User: A loop phenylalanine offers its aromatic ring at this site on a helix-turn-helix transcriptional regulator from Listeria. The binder is a nanobody.

The target sequence is: MNKELMNLVGERKYTEIAKNLSISANYFGLIVTGKRTPSLEVAKEISDYFNSTVEELFFNHKSDEKTQKLTKIGGM

The starting nanobody is: EVQLVESGGGLVQPGGSLRLSCAASGRTDSINNVGWFRQAPGKGRELVASIRISSGSTYYPDSVEGRFTISRDNAKRMVYLQMNSLRAEDTAVYYCAADLRIAGDDYEVYWGQGTQVTVSS

How do they meet?

Expert: The structures and binding effects here are all computed, and none comes from an experiment. That phenylalanine, target F59, lies against binder F37, V109 and W111. The binder's CDR3 loop follows target residues R36 to L40, while CDR2 reaches target E41 and K44 on a helix. This design is the current lead.

User: What happens with the binder edits Y59A in CDR2 and Y107R in CDR3?

Expert: Predicted binding is weaker. Binder Y59 rests against target K44 and hydrogen-bonds to it, while binder Y107 pairs backbones with target T37 and covers P38 and S39. Losing these rings probably removes useful packing, but the candidate has no reliable pose to show its new contacts.

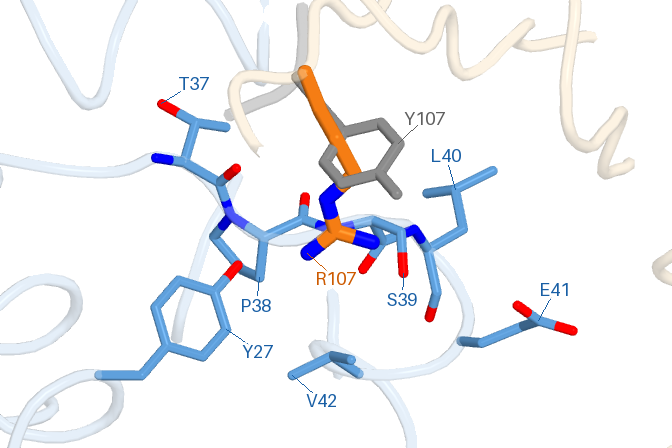
Y107R is overlaid on the earlier pose near target T37, P38 and S39, with the old side chain gray, the new one orange and target residues blue. Here and below, any dashes link polar atoms that lie close in one sampled model; the text goes by what most predictions agree on, which may be fewer bonds.

User: What about Y59N with Y107I?

Expert: This candidate is a poorer predicted binder than the current lead, and its placement is uncertain. Asparagine can hydrogen-bond and isoleucine is hydrophobic, but neither offers the broad face that the tyrosines present to target K44 and P38.

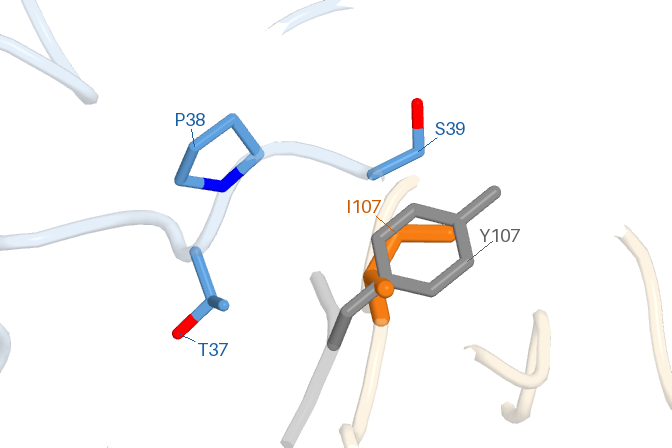
Y107I is shown with target T37, P38 and S39.

User: And the neighboring CDR3 edits D106G and Y107L?

Expert: The pair is computed to be unfavorable. Binder D106 lies against target R36 and hydrogen-bonds to the backbone of T37. Glycine may loosen the loop just where leucine replaces an aromatic ring, though no dependable pose confirms this.

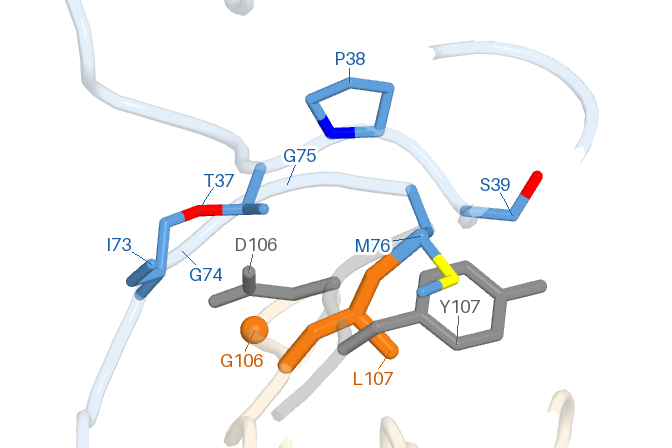
D106G and Y107L appear with target T37, P38 and S39.

User: How does D99S, also in CDR3, fare with D106H?

Expert: Predicted binding weakens. Binder D99 touches target S39 and L40 and hydrogen-bonds to the L40 backbone. Both edits thus replace an aspartate that engages target backbone, which serine and histidine may do less well. Their own contacts are unresolved.

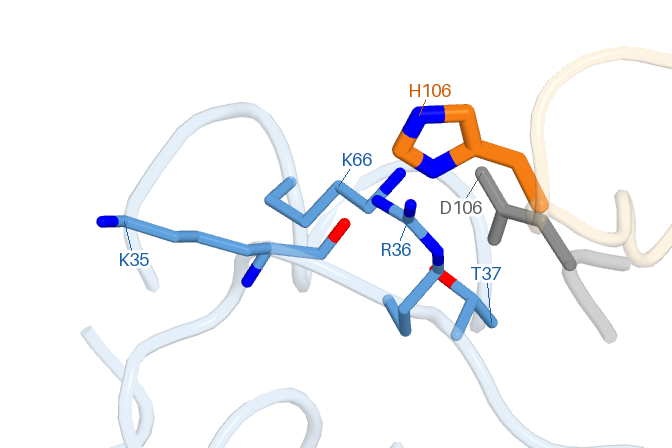
D106H is overlaid on the earlier pose near target K35, R36 and T37.

User: What do Y59T and D99K do?

Expert: They give a poorer predicted binder with no trustworthy pose. Threonine has less reach toward target K44 than tyrosine, and lysine cannot accept a backbone hydrogen bond from target L40 as aspartate can. Either could contribute.

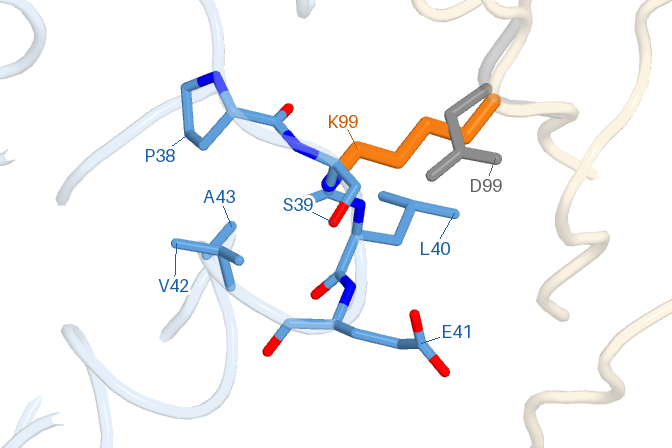
D99K is overlaid on the earlier pose beside target S39, L40 and E41.

User: And D99K alone?

Expert: It too is computed to be unfavorable, so this edit needs no help from Y59T to do harm. A positive charge might seem suited to nearby target E41, but a short hydrogen-bond acceptor at the L40 backbone seems to matter more. Where the lysine settles is unclear.

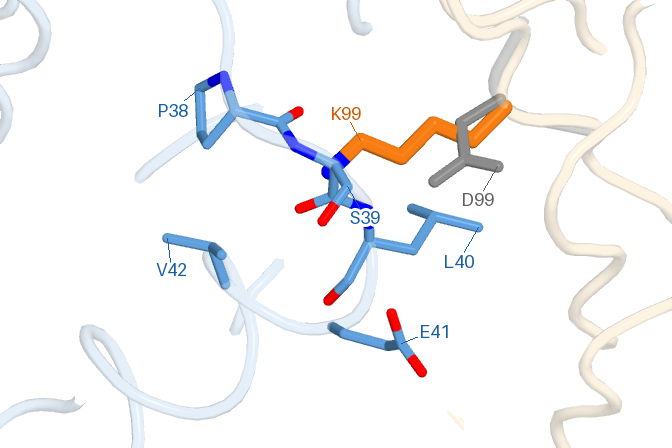
D99K is laid onto the earlier pose along target P38 to V42.

User: What about D105Q and D106S in CDR3?

Expert: Predicted binding is weaker. Binder D105 forms a salt bridge with target R36 and meets Y27 through packing and a backbone hydrogen bond. The candidate cannot be placed reliably, but removing both negative charges beside that arginine plausibly costs attraction.

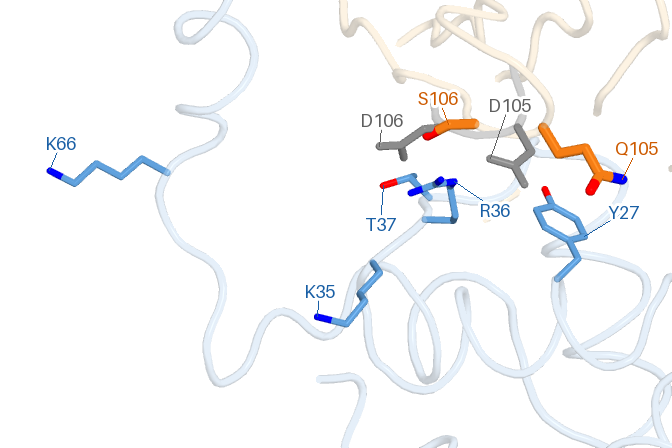
D105Q and D106S are shown with target Y27, R36 and T37.

User: How do the CDR3 edits D99T and Y110W compare?

Expert: The candidate is a poorer predicted binder, with an unsettled pose. Threonine may miss aspartate's bond to the target L40 backbone, and tryptophan adds bulk where binder Y110 lies against target G75. Their effects cannot be separated.

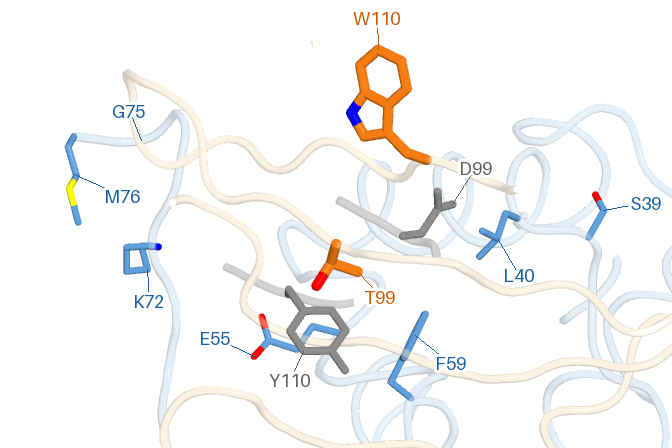
D99T and Y110W appear with target S39, L40 and G75.

User: And D99E with Y110L?

Expert: This combination is computed to be unfavorable. Glutamate keeps the charge but may overshoot the target L40 backbone, while leucine removes the ring beside target G75. Without a dependable pose, both explanations are tentative.

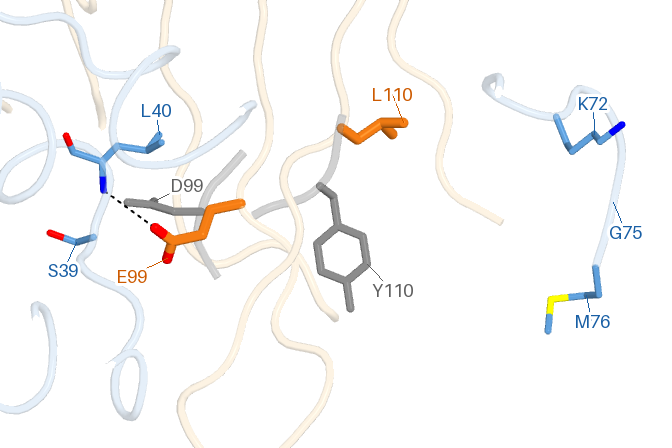
D99E and Y110L are shown with target S39, L40 and G75.

User: What comes of G35R in CDR1 with Y59N?

Expert: Weaker predicted binding, and no clear placement. Binder G35 only grazes target L40, so arginine would bring a bulky charged group toward a hydrophobic side chain. Losing the tyrosine at target K44 could also be responsible.

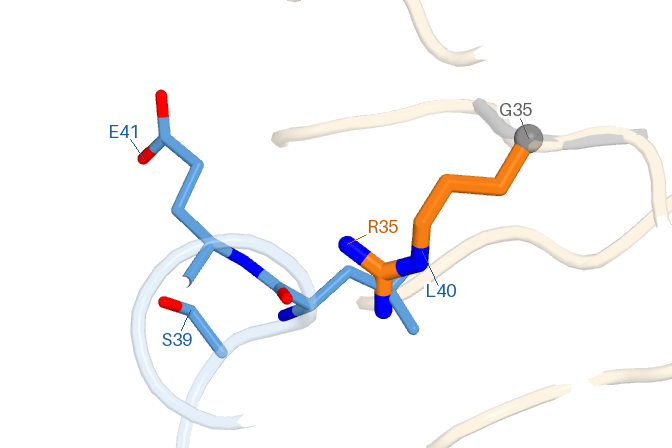
G35R is overlaid on the earlier pose near target S39, L40 and E41.

User: What does N32Y in CDR1 do?

Expert: It makes a poorer predicted binder, so the starting design remains the current lead. Binder N32 just brushes target S39 and E41. A large ring may not fit this polar edge, though its position is uncertain.

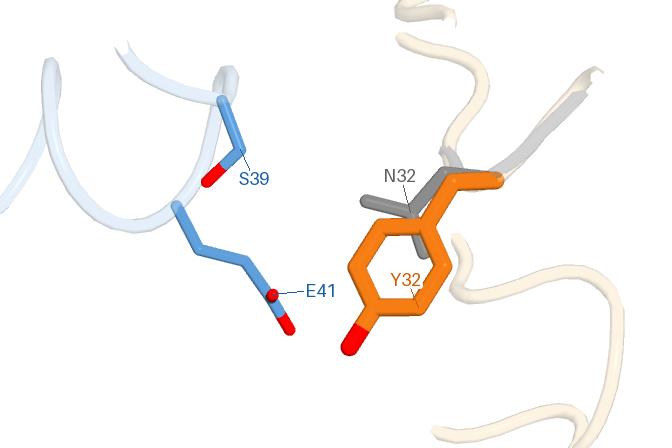
N32Y is laid onto the earlier pose beside target S39 and E41.

User: What about A97L, at the base of CDR3?

Expert: Predicted binding is much stronger, and this candidate becomes the current lead. Alanine scarcely reaches target L40, whereas leucine packs against target F59, probably filling hydrophobic space beside the ring. The gain comes despite a shift in pose that costs binder R45 its backbone hydrogen bond to target E55, and binder D99 its packing against target L40.

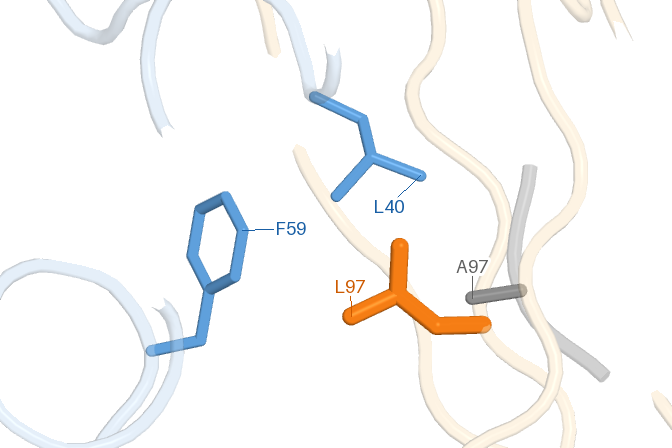
A97L is shown with target L40 and F59.

User: And L97I?

Expert: The edit is computed to be unfavorable, so leucine stays. Isoleucine loses target F59 and holds no steady contact, suggesting that shape matters as well as hydrophobicity. In the shifted pose, binder N32 and N33 gain hydrogen bonds to target E41, but binder D99 comes close to that like charge. Binder N33, R45 and D99 also lose packing against target E41, E55 and S39, respectively.

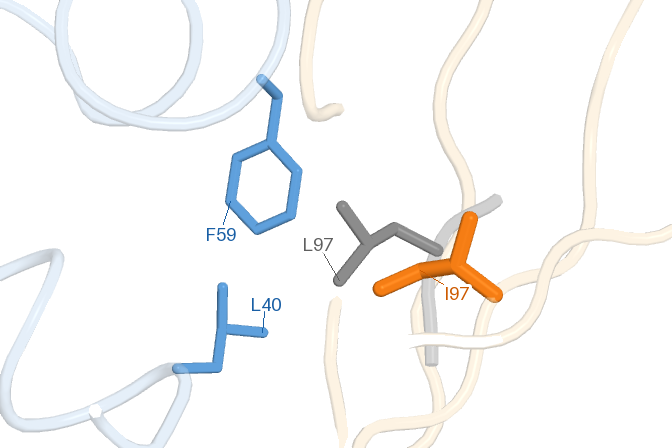
L97I appears with target L40 and F59.

User: How does N33Q in CDR1 fare with L97G?

Expert: Predicted binding is far weaker, with no reliable pose. Glycine has no side chain to offer target F59, and glutamine lengthens a residue that fits against target L40 and E41. Losing leucine is a likely cause, given the other edits there, but N33Q may share the blame.

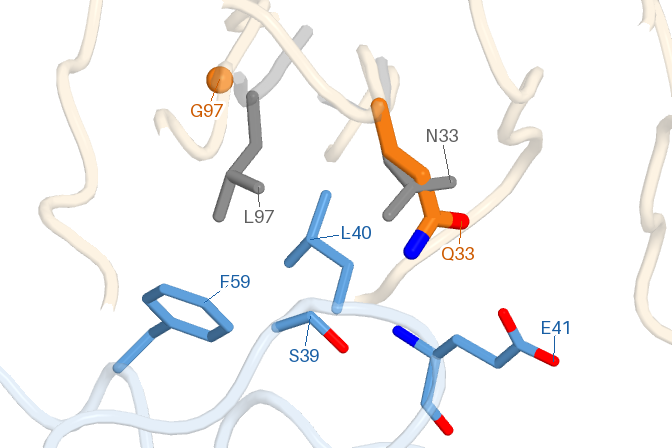
N33Q and L97G are shown with target L40, E41 and F59.

User: What about I102V and D106S in CDR3?

Expert: This is a poorer predicted binder than the current lead. Neither residue at binder position 102 makes a lasting target contact. The pose shifts, and serine keeps the hydrogen bond to the target T37 backbone but no longer lies against R36. That suggests aspartate supplies more than the bond alone, although I102V could act indirectly.

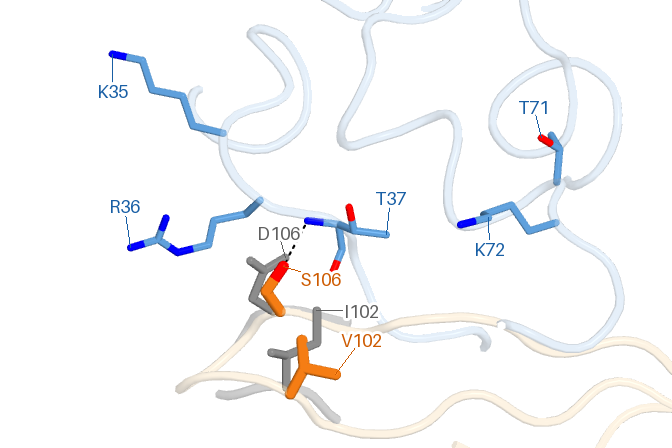
D106S and I102V appear with target K35, R36 and T37.

User: What happens with G35M in CDR1 and V109Y in CDR3?

Expert: Predicted binding is stronger, and both edits join L97 in the current lead. Methionine packs against target L40, which glycine hardly reaches. Tyrosine keeps valine's contact with target F59, extends over T37, P38 and L40, and hydrogen-bonds to the P38 backbone. As the pose shifts, binder L97 and D99 also settle against target L40, while D99 leaves S39. Fuller burial of the hydrophobic patch is a plausible reason, but neither edit can be credited alone.

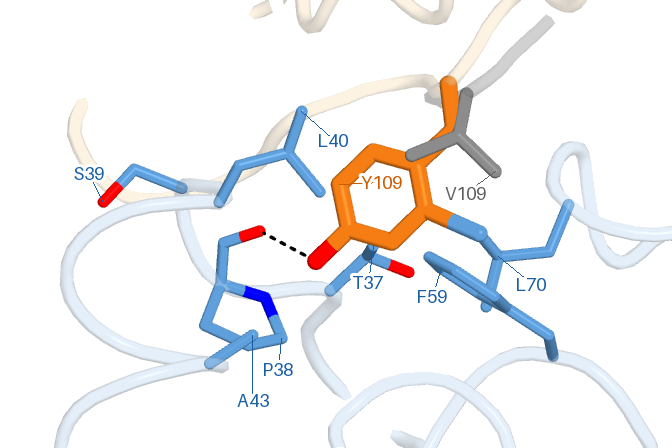
V109Y is shown with target T37, P38, L40 and F59.

User: And G104D with Y110R, both in CDR3?

Expert: The pair is computed to be favorable and is carried into the current lead. Its direct contacts do not explain why: binder position 104 has no steady contact before or after, Y110 has none by this stage, and R110 only skims target K66. The effect may be indirect, since the pose moves and framework R45 of the binder gains a salt bridge with target E55, while binder N33 loses touch with target L40.

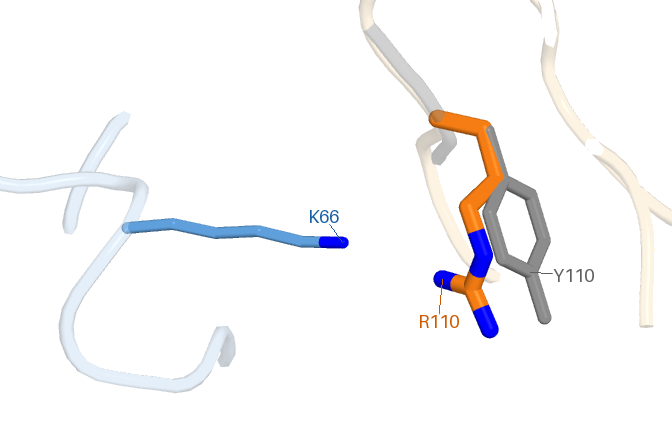
Y110R is shown near target K66, with the old binder laid onto the new pose.

User: How do D99L and Y107H fare?

Expert: Predicted binding is weaker, so neither is kept. Leucine touches target S39, L40 and F59 but gives up aspartate's hydrogen bond to the L40 backbone. Histidine retains tyrosine's contacts and adds hydrogen bonds to the backbone of target T37 and S39. In the shifted pose, binder N33, M35 and F37 gain packing against target L40, F59 and E55, respectively. However, binder N33 leaves target E41, and binder R45 loses its packing and salt bridge with target E55. The lost polar interactions may outweigh the new contacts.

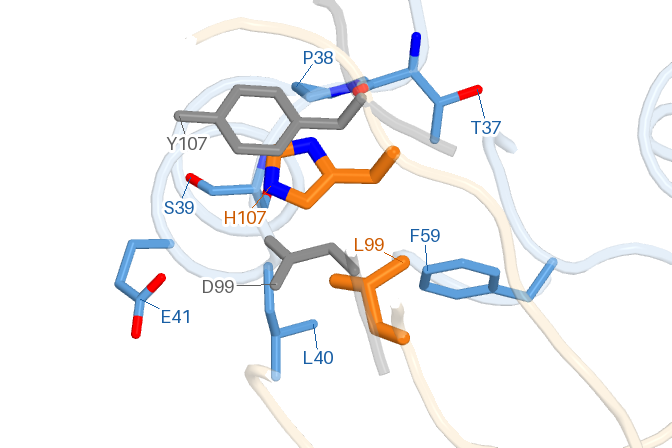
D99L and Y107H appear with target T37, S39, L40 and F59.

User: Which design comes out best overall?

Expert: The one carrying G35M, A97L, G104D, V109Y and Y110R. It is a far better predicted binder than the starting design, and its interface is modelled with confidence.

Its sequence is: EVQLVESGGGLVQPGGSLRLSCAASGRTDSINNVMWFRQAPGKGRELVASIRISSGSTYYPDSVEGRFTISRDNAKRMVYLQMNSLRAEDTAVYYCLADLRIADDDYEYRWGQGTQVTVSS

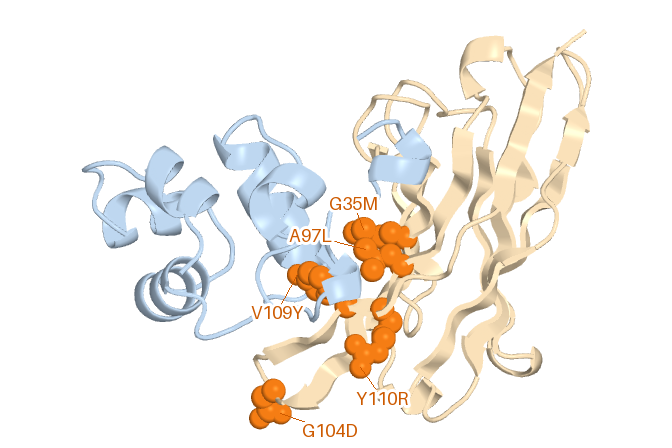
The final complex shows the target in pale blue and the binder in pale orange, with side chains that differ from the start as orange spheres.

User: What does this target want from a binder?

Expert: The predictions favor well-fitted hydrophobic cover for target L40 and F59. Leucine at binder position 97 has the clearest support, outperforming both alanine and isoleucine. Binder M35 and Y109 are favored as a pair, adding a flexible nonpolar chain and a ring that also hydrogen-bonds, alongside framework F37 and W111 at target F59.

Around that patch, the predictions favor keeping a short acceptor, binder D99, at the target L40 backbone, acidic D105 and D106 beside target R36, and aromatic Y107 along target T37 to S39. The best design also sets binder Y59 against target K44 and has salt bridges from binder R52 and R45 to target E41 and E55. Binder D104 and R110 are favored together, for reasons that remain unclear.

The predictions disfavor lysine at binder position 99 and tyrosine at 32. From paired edits only, they also argue against arginine at 35, glycine at 97, and replacing Y59, Y107 or the aspartates that meet the target loop, even when the replacement makes additional contacts.